# Tuning a nanobody against a TOBE domain

A leucine sits at the very end of the target chain, its greasy side chain just beyond a short helix. It belongs to a TOBE domain-containing protein from Sulfurimonas sp., and the binder modelled against it was a 118-residue nanobody. Every structure and binding outcome here was predicted by computation, with nothing measured.

Target sequence: MNSIKTQITSISTLNNLNIIESKTHNDTLTMMSLDLPESLKKDSLVKLAIKPTNIMLAKEKIGAFSCENRLEAKIINIEKGELLCSITVEYLQSTLEAIITLNAANSMQLKVNEDITLLIKASDIYIKEILSAGELL

Starting nanobody: QVQLQESGGGLVQPGGSLRLSCIASGRTSGTVVMGWFRQVPGKERTFVSGIIWVNGEAYYVNSVKGRFTISRDRAKNTVYLQMNSLKPEDTAVYYCAASTLDSDDAYWGQGTQVTVSS

Folding the sequences together gives this model.
């Protein structure tokens, strides 16, 4: 399970739907949720979670996609299995894993040290943990 | 990526005051929380106080509420801990810590000794 530390910058709620924006050092992330911790507020420090199978990879700049979260990373490891491929990337000082089919990995001709764009849907991100000031460690 | 340097520790009598400072240098633009921990020999570091960098919201362990005040100067990348009404049980090495958006690990200073003794 991937984890990214972010700080909440805005929360917009209509009925049970919440649209949350947060930031890393480099990027703004958008999250869509029907279930939100009651203590979450602007400026909260959180760990976001993303399943490895929910990360798409793109090699080229692309046009308009509804996928709002686009993170620039570098491939640091590629492990090819029989049906699946695990791509380990470095984003900021964190390590993230994407799992795609072997056929997709071969078709893209992915290579270690290559720059890559992570595409993550707003609905595929959830809050794993709200960090208190004491949980800096 | 981030270096922290504490200062302001020393020896003080019970009831006295000290002001700790911690200056952050290096890649500090992603800082989200800074704070203070303390450690007594033979025990683990424990949380004392923290401050949310962007809005100044302060947090304290119950044993120091009303006696300690954390503050920050964003322009100087510096956090302060004003320690009043010091007690012998406040004796410890005080460490500055910082959390940034670009790393999962906290950054730590080397510590400054505070000794409260009659």

Numbering runs sequentially along each chain, without an antibody scheme. In the starting model, the nanobody's F37 and A106 touched that terminal leucine, L137, while V33 lay against the target's helical A133 and L136. CDR2 reached the target's K41 and D43, and CDR3 stretched across its K5, H25 and Q93.

Substitutions always refer to the nanobody. Each variant was made from, and compared with, the best design so far, called the working design.

## E57N and S99A

E57N with S99A was predicted to destabilize the complex. In CDR2, E57 had formed a salt bridge with the target's K41, which neutral asparagine cannot do. In CDR3, S99 had hydrogen-bonded to the target's K5 and touched L136. The variant had no reliable pose, so neither change could be singled out.

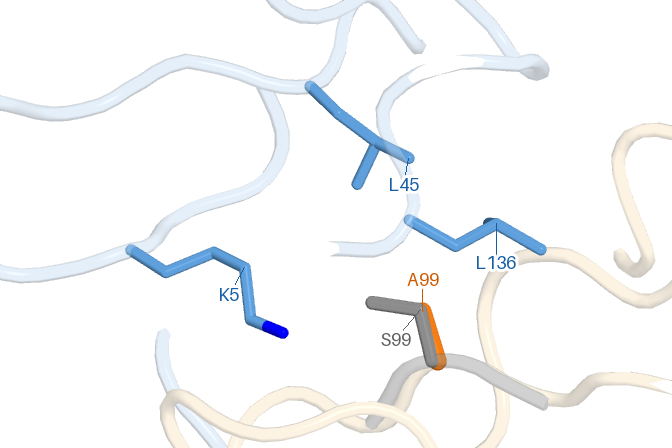
S99A near the target's K5, L45 and L136, with the old side chain gray, the new one orange and target residues blue. Only one of the repeated predictions is pictured each time, with dashes for its possible hydrogen bonds; the text goes by what most predictions agree on, which may be fewer bonds.

## N55R and D102N

With N55R and D102N, predicted binding was weaker. N55 in CDR2 had hydrogen-bonded to the target's D43, while D102 in CDR3 touched the target's H25 and paired backbones with Q93. No dependable pose emerged. Arginine might seem a good partner for D43, but the target's neighboring K41 and K42 could have repelled it.

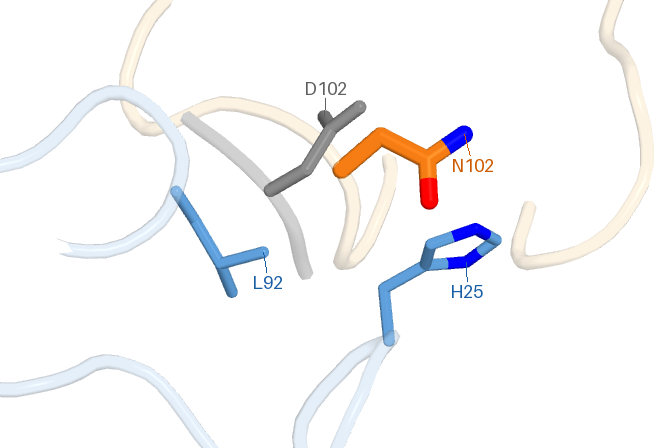
D102N beside the target's H25 and L92.

## G50A, Y59D and D102Y

Together, G50A, Y59D and D102Y were expected to enhance affinity. In CDR2, alanine's methyl group turned a glancing contact with the target's A133 into real packing, while D59 gave up tyrosine's contact there and found no steady partner. Y102 retained the contacts with the target's H25 and Q93 and added a hydrogen bond to H25. Better packing at A133 may have contributed, though no change was isolated. All three entered the working design.

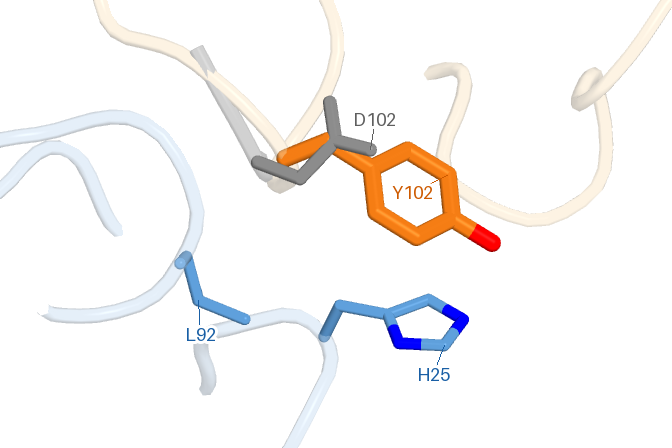
D102Y with the target's H25 and L92.

## S99A

On its own, S99A was predicted to stabilize the complex. Removing the hydroxyl cost the hydrogen bond to the target's K5, but alanine still packed against L136. The nanobody's L101 regained contact with K5, and Y102 lost its hydrogen bond to the target's H25. A small nonpolar group apparently suited this spot beside a leucine, which also cast suspicion on E57N in the earlier pair. S99A was carried forward.

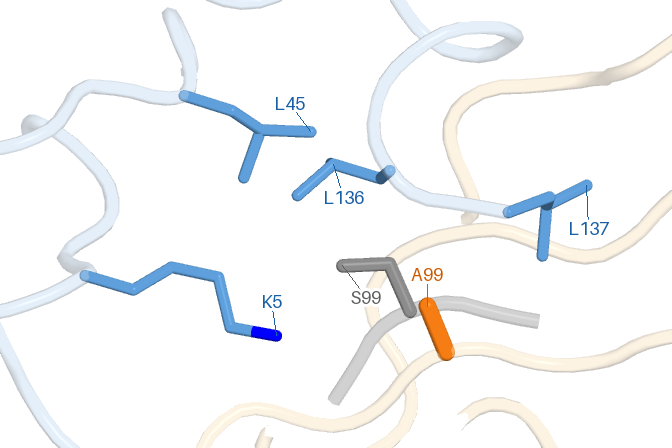
S99A among the target's K5, L45, L136 and L137.

## T100Q and L101Y

The modelled interaction got much weaker with T100Q and L101Y. In CDR3, T100 had made a backbone hydrogen bond to the target's K5, and L101 had nestled among K5, T6, K23, T24 and H25. An aromatic ring may have been too large for that niche, but the pose was too uncertain to tell.

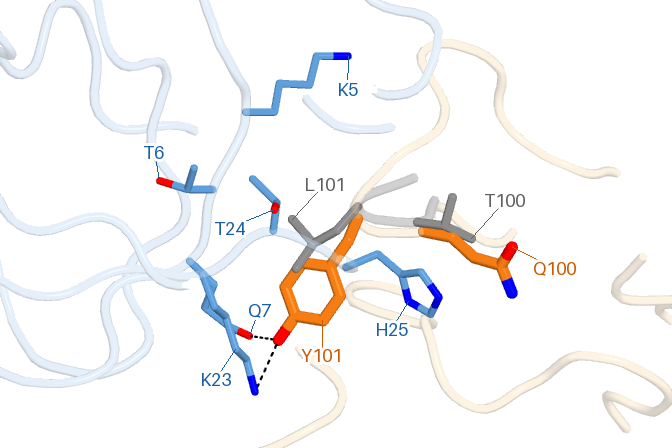
L101Y and T100Q near the target's K5, T6, Q7 and K23 to H25.

## A50K, E57D and D104V

A50K, E57D and D104V were expected to reduce affinity sharply. The variant could not be placed with confidence. Lysine put a long, charged chain where a methyl had met the target's A133, and aspartate shortened the reach toward its K41. Either could have been costly. D104 in CDR3 had only brushed the target's K5, Q93 and S94.

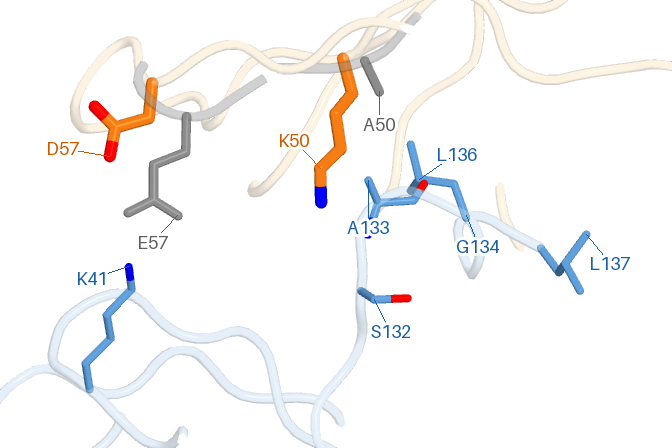
A50K and E57D with the target's K41, S132 to G134, L136 and L137.

## R27K, G35L and L101H

The combination of R27K, G35L and L101H was predicted to be very harmful. In CDR1, R27 had hydrogen-bonded to the target's H25, and G35 had grazed L137. Leucine at 35 may have crowded the chain end, while histidine at 101 put a polar ring into the niche by the target's K5 and T24. Without a trustworthy pose, both remained guesses.

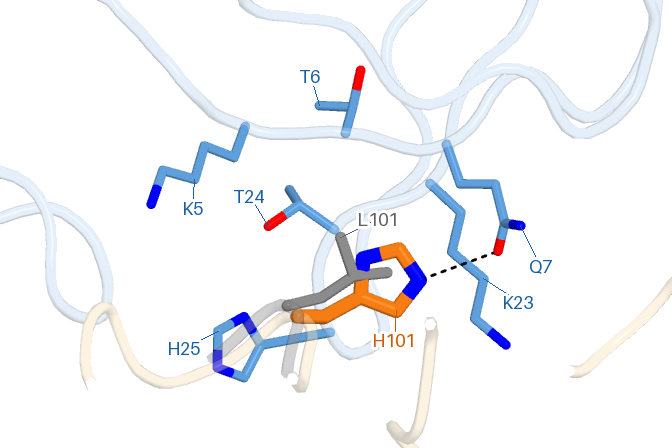
L101H near the target's K5, T6, Q7 and K23 to H25.

## V32T, L101D and S103Y

Predicted binding was far weaker after V32T, L101D and S103Y, and no convincing pose was found. V32 in CDR1 had rested on the target's L45, and S103 in CDR3 had made a backbone hydrogen bond to its K5. The first two substitutions made greasy contacts polar, and the third added bulk. Despite the target's nearby lysines, an acid at 101 may have been a poor trade for leucine's packing.

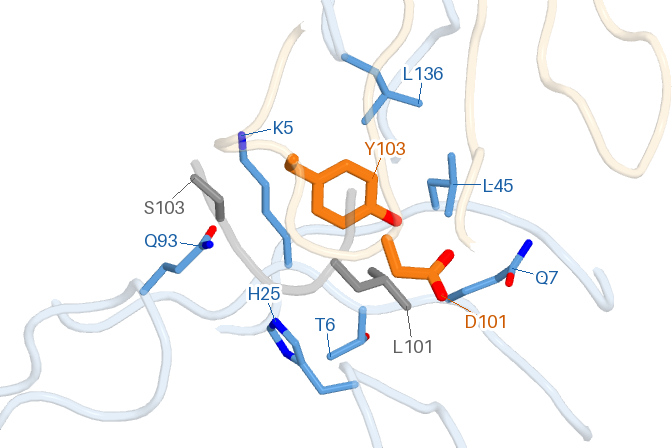
L101D and S103Y near the target's K5, H25, L45, Q93 and L136.

## V33I

V33I alone was predicted to destabilize the complex severely. This CDR1 valine had fitted against the target's A133, L136 and L137. Isoleucine is similarly hydrophobic and only one carbon larger, yet the model no longer settled on a pose. The likely lesson was that this spot had no room to spare.

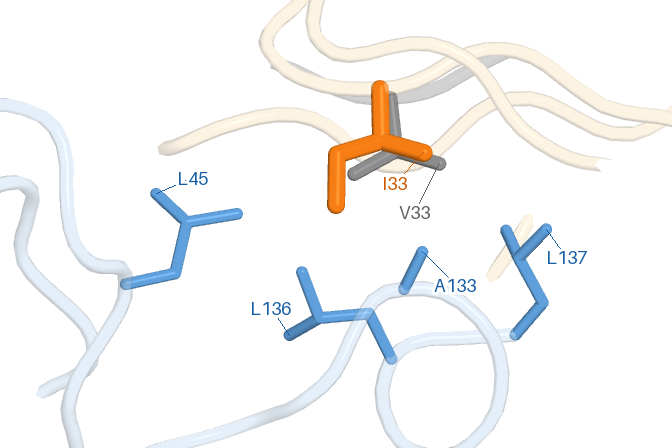
V33I facing the target's L45, A133, L136 and L137.

## G30F and G35S

G30F paired with G35S was expected to reduce affinity greatly. These CDR1 glycines had only skimmed the target's H25 and L137, respectively, and the new pose was unreliable. Such faint contacts did not explain the loss, although added side chains could have strained the nanobody or crowded the interface.

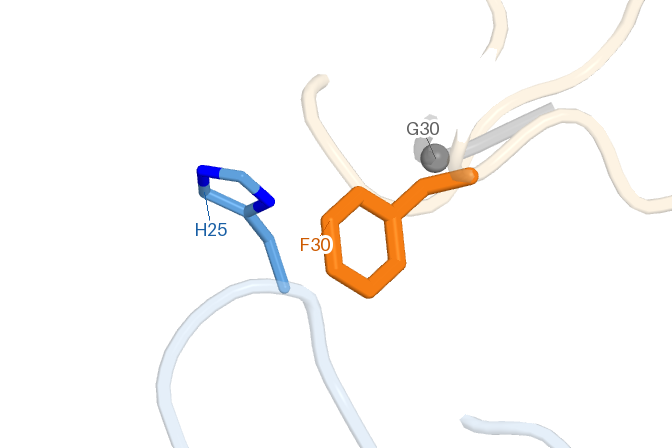
G30F near the target's H25.

## G30S, V54A and Y102D

G30S, V54A and Y102D left predicted binding about the same. S30 packed against the target's H25, A54 in CDR2 preserved the contact with D43, and D102 touched H25 and L92. Elsewhere, the nanobody's I52 and D59 gained contacts while A106 lost one. Tyrosine at 102 was evidently dispensable in this setting. The working design stayed as it was.

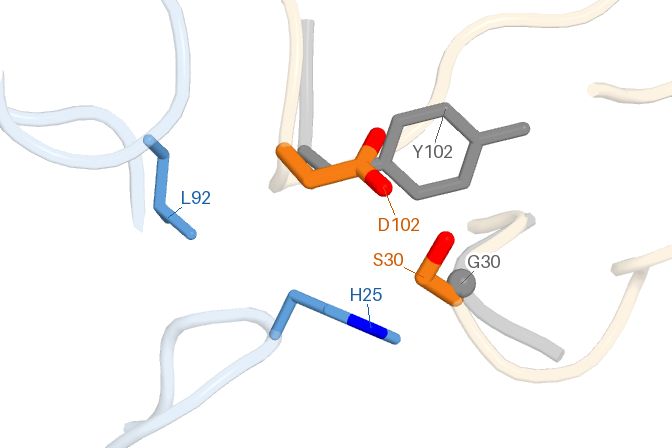
Y102D and G30S beside the target's H25 and L92.

## V32I

The modelled interaction got weaker with V32I. Isoleucine kept valine's contact with the target's L45 and also reached K5, but the nanobody's L101 lost its own packing on K5. The extra carbon may simply have displaced a more useful contact.

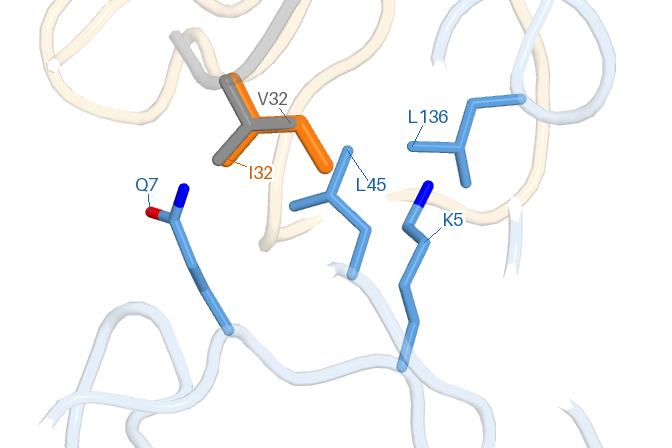
V32I among the target's K5, Q7, L45 and L136.

## A97Y and S103Q

Two CDR3 substitutions, A97Y and S103Q, were expected to enhance affinity greatly. Alanine had already touched the target's L137, but tyrosine offered that leucine a broad aromatic face. Q103 packed against the target's Q93 in place of serine's backbone hydrogen bond to K5.

The interface shifted too. The nanobody's I52 gained packing on the target's L45 and A133, and D59 hydrogen-bonded to S132. Meanwhile, V33, T100 and L101 lost their respective contacts with the target's L137, K5 and H25. Better coverage of L137 was a plausible cause of the gain, but the pair shared the credit, and both joined the working design.

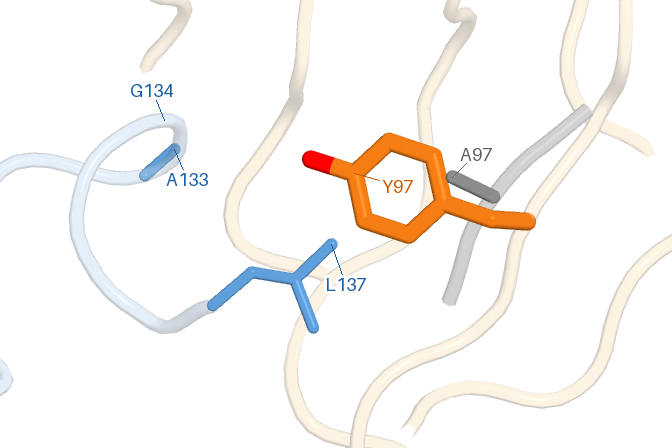
A97Y beside the target's A133, G134 and L137.

## Y97W

Y97W was predicted to be harmful. Tryptophan still packed against the target's L137, and the nanobody's L101 and Q103 gained hydrogen bonds to the target's H25 and K5, respectively. However, A106 lost its packing on L137, and D59 its packing on the target's G134. The larger ring seemed to disturb the fit around the chain end more than the new bonds could repay.

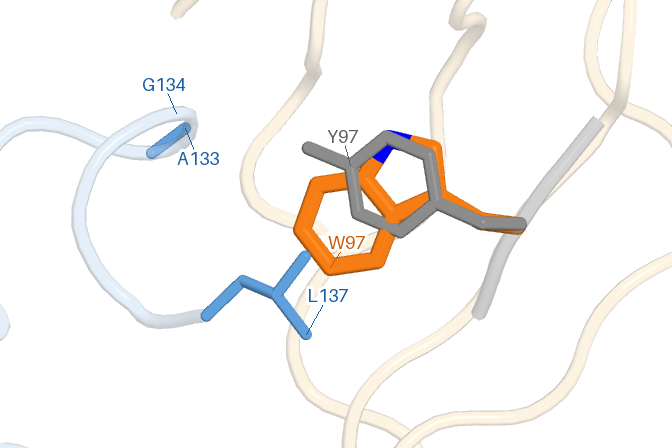
Y97W beside the target's A133, G134 and L137.

## N55K and Y102F

With N55K and Y102F, the modelled interaction got much weaker and the pose became uncertain. By now N55 only grazed the target's K42 and D43, while Y102 lay against H25 and L92. Like arginine earlier, lysine at 55 may have been repelled by the target's lysines, although the loss of tyrosine's hydroxyl could not be ruled out.

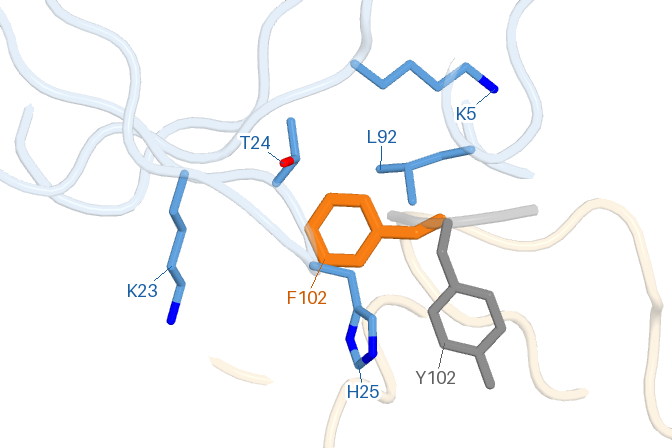
Y102F near the target's K5, K23 to H25 and L92.

## A50G, D59Y and Y97A

Restoring three starting residues through A50G, D59Y and Y97A was predicted to destabilize the complex badly. No credible pose remained. The changes removed the methyl against the target's A133, the carboxylate bonded to S132 and the G134 backbone, and the ring against L137. This suggested that the group mattered, without revealing which member mattered most.

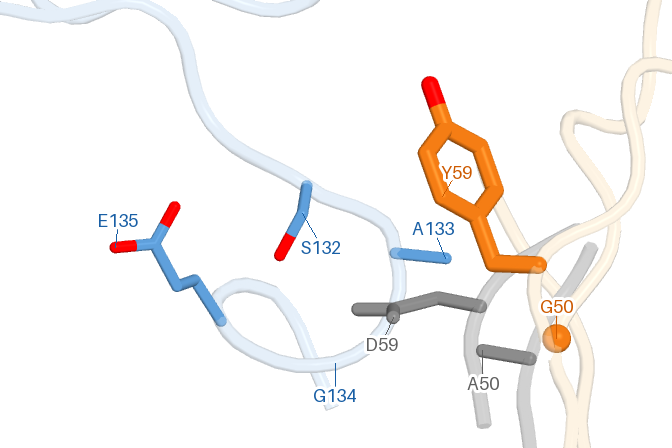
D59Y and A50G near the target's S132, A133, G134 and E135.

## V33A, I51T and Y102L

V33A, I51T and Y102L made predicted binding far weaker. A33 hardly reached the target's A133 and L136, T51 in CDR2 stayed as marginal as isoleucine had been, and L102 kept the target's H25 but lost L92. Some contacts appeared elsewhere, but the nanobody's D59 let go of the target's G134, and L101 of K5. Underfilling position 33 was a plausible contributor.

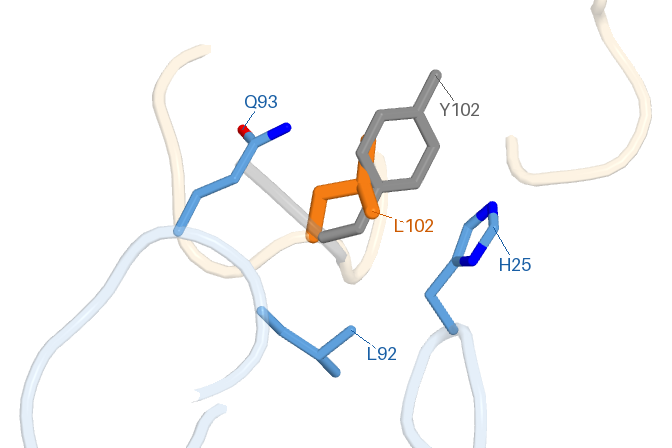
Y102L with the target's H25, L92 and Q93.

## V54A and D104E

V54A with D104E was predicted to be harmless but brought no clear gain. Alanine again maintained the contact with the target's D43. D104 had come to form a salt bridge with the target's K5, whereas the longer glutamate found no steady partner, suggesting that this bridge contributed little. Neither substitution was kept.

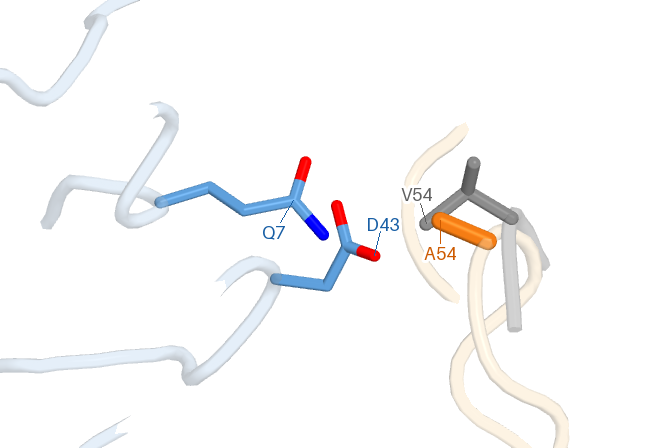
V54A near the target's Q7 and D43.

## The final design

The best design overall was the one reached with A97Y and S103Q, which also carried G50A, Y59D, S99A and D102Y. Its predicted binding was far stronger than that of the start, though confidence in the modelled interface was only moderate.

Final nanobody: QVQLQESGGGLVQPGGSLRLSCIASGRTSGTVVMGWFRQVPGKERTFVSAIIWVNGEADYVNSVKGRFTISRDRAKNTVYLQMNSLKPEDTAVYYCYAATLYQDDAYWGQGTQVTVSS

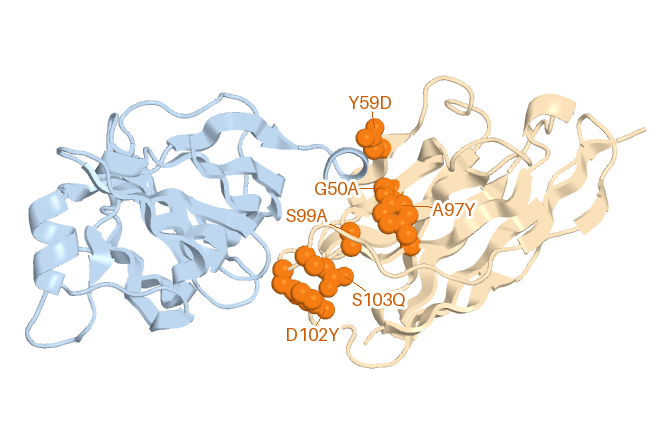
The final complex, with the target pale blue, the nanobody pale orange and side chains that differ from the start as orange spheres.

## What this target wants

The predictions favored a close, mostly nonpolar fit around the target's last residues. Its L137 was covered by the nanobody's F37, Y97, A106 and W108, with tyrosine preferred over tryptophan at 97. The target's A133 and L136 suited compact partners: valine at nanobody position 33 and alanine at 50 and 99. Valine also suited position 32, against the target's L45.

Beyond that patch, the favored design kept the nanobody's L101 in the niche by the target's K5 and T24, Q103 against Q93, D59 bonded to S132 and G134, and E57 paired with K41. Support for these came from combined substitutions and was less direct. Nanobody positions 54 and 104 appeared more forgiving, and 102 accepted either tyrosine or aspartate.

The clearest thing to avoid was extra bulk at nanobody positions 32, 33 and 97, where single substitutions each weakened predicted binding. The predictions also disfavored variants that replaced L101 or G35, or put a positive charge at 50 or 55, although those changes were never tried alone.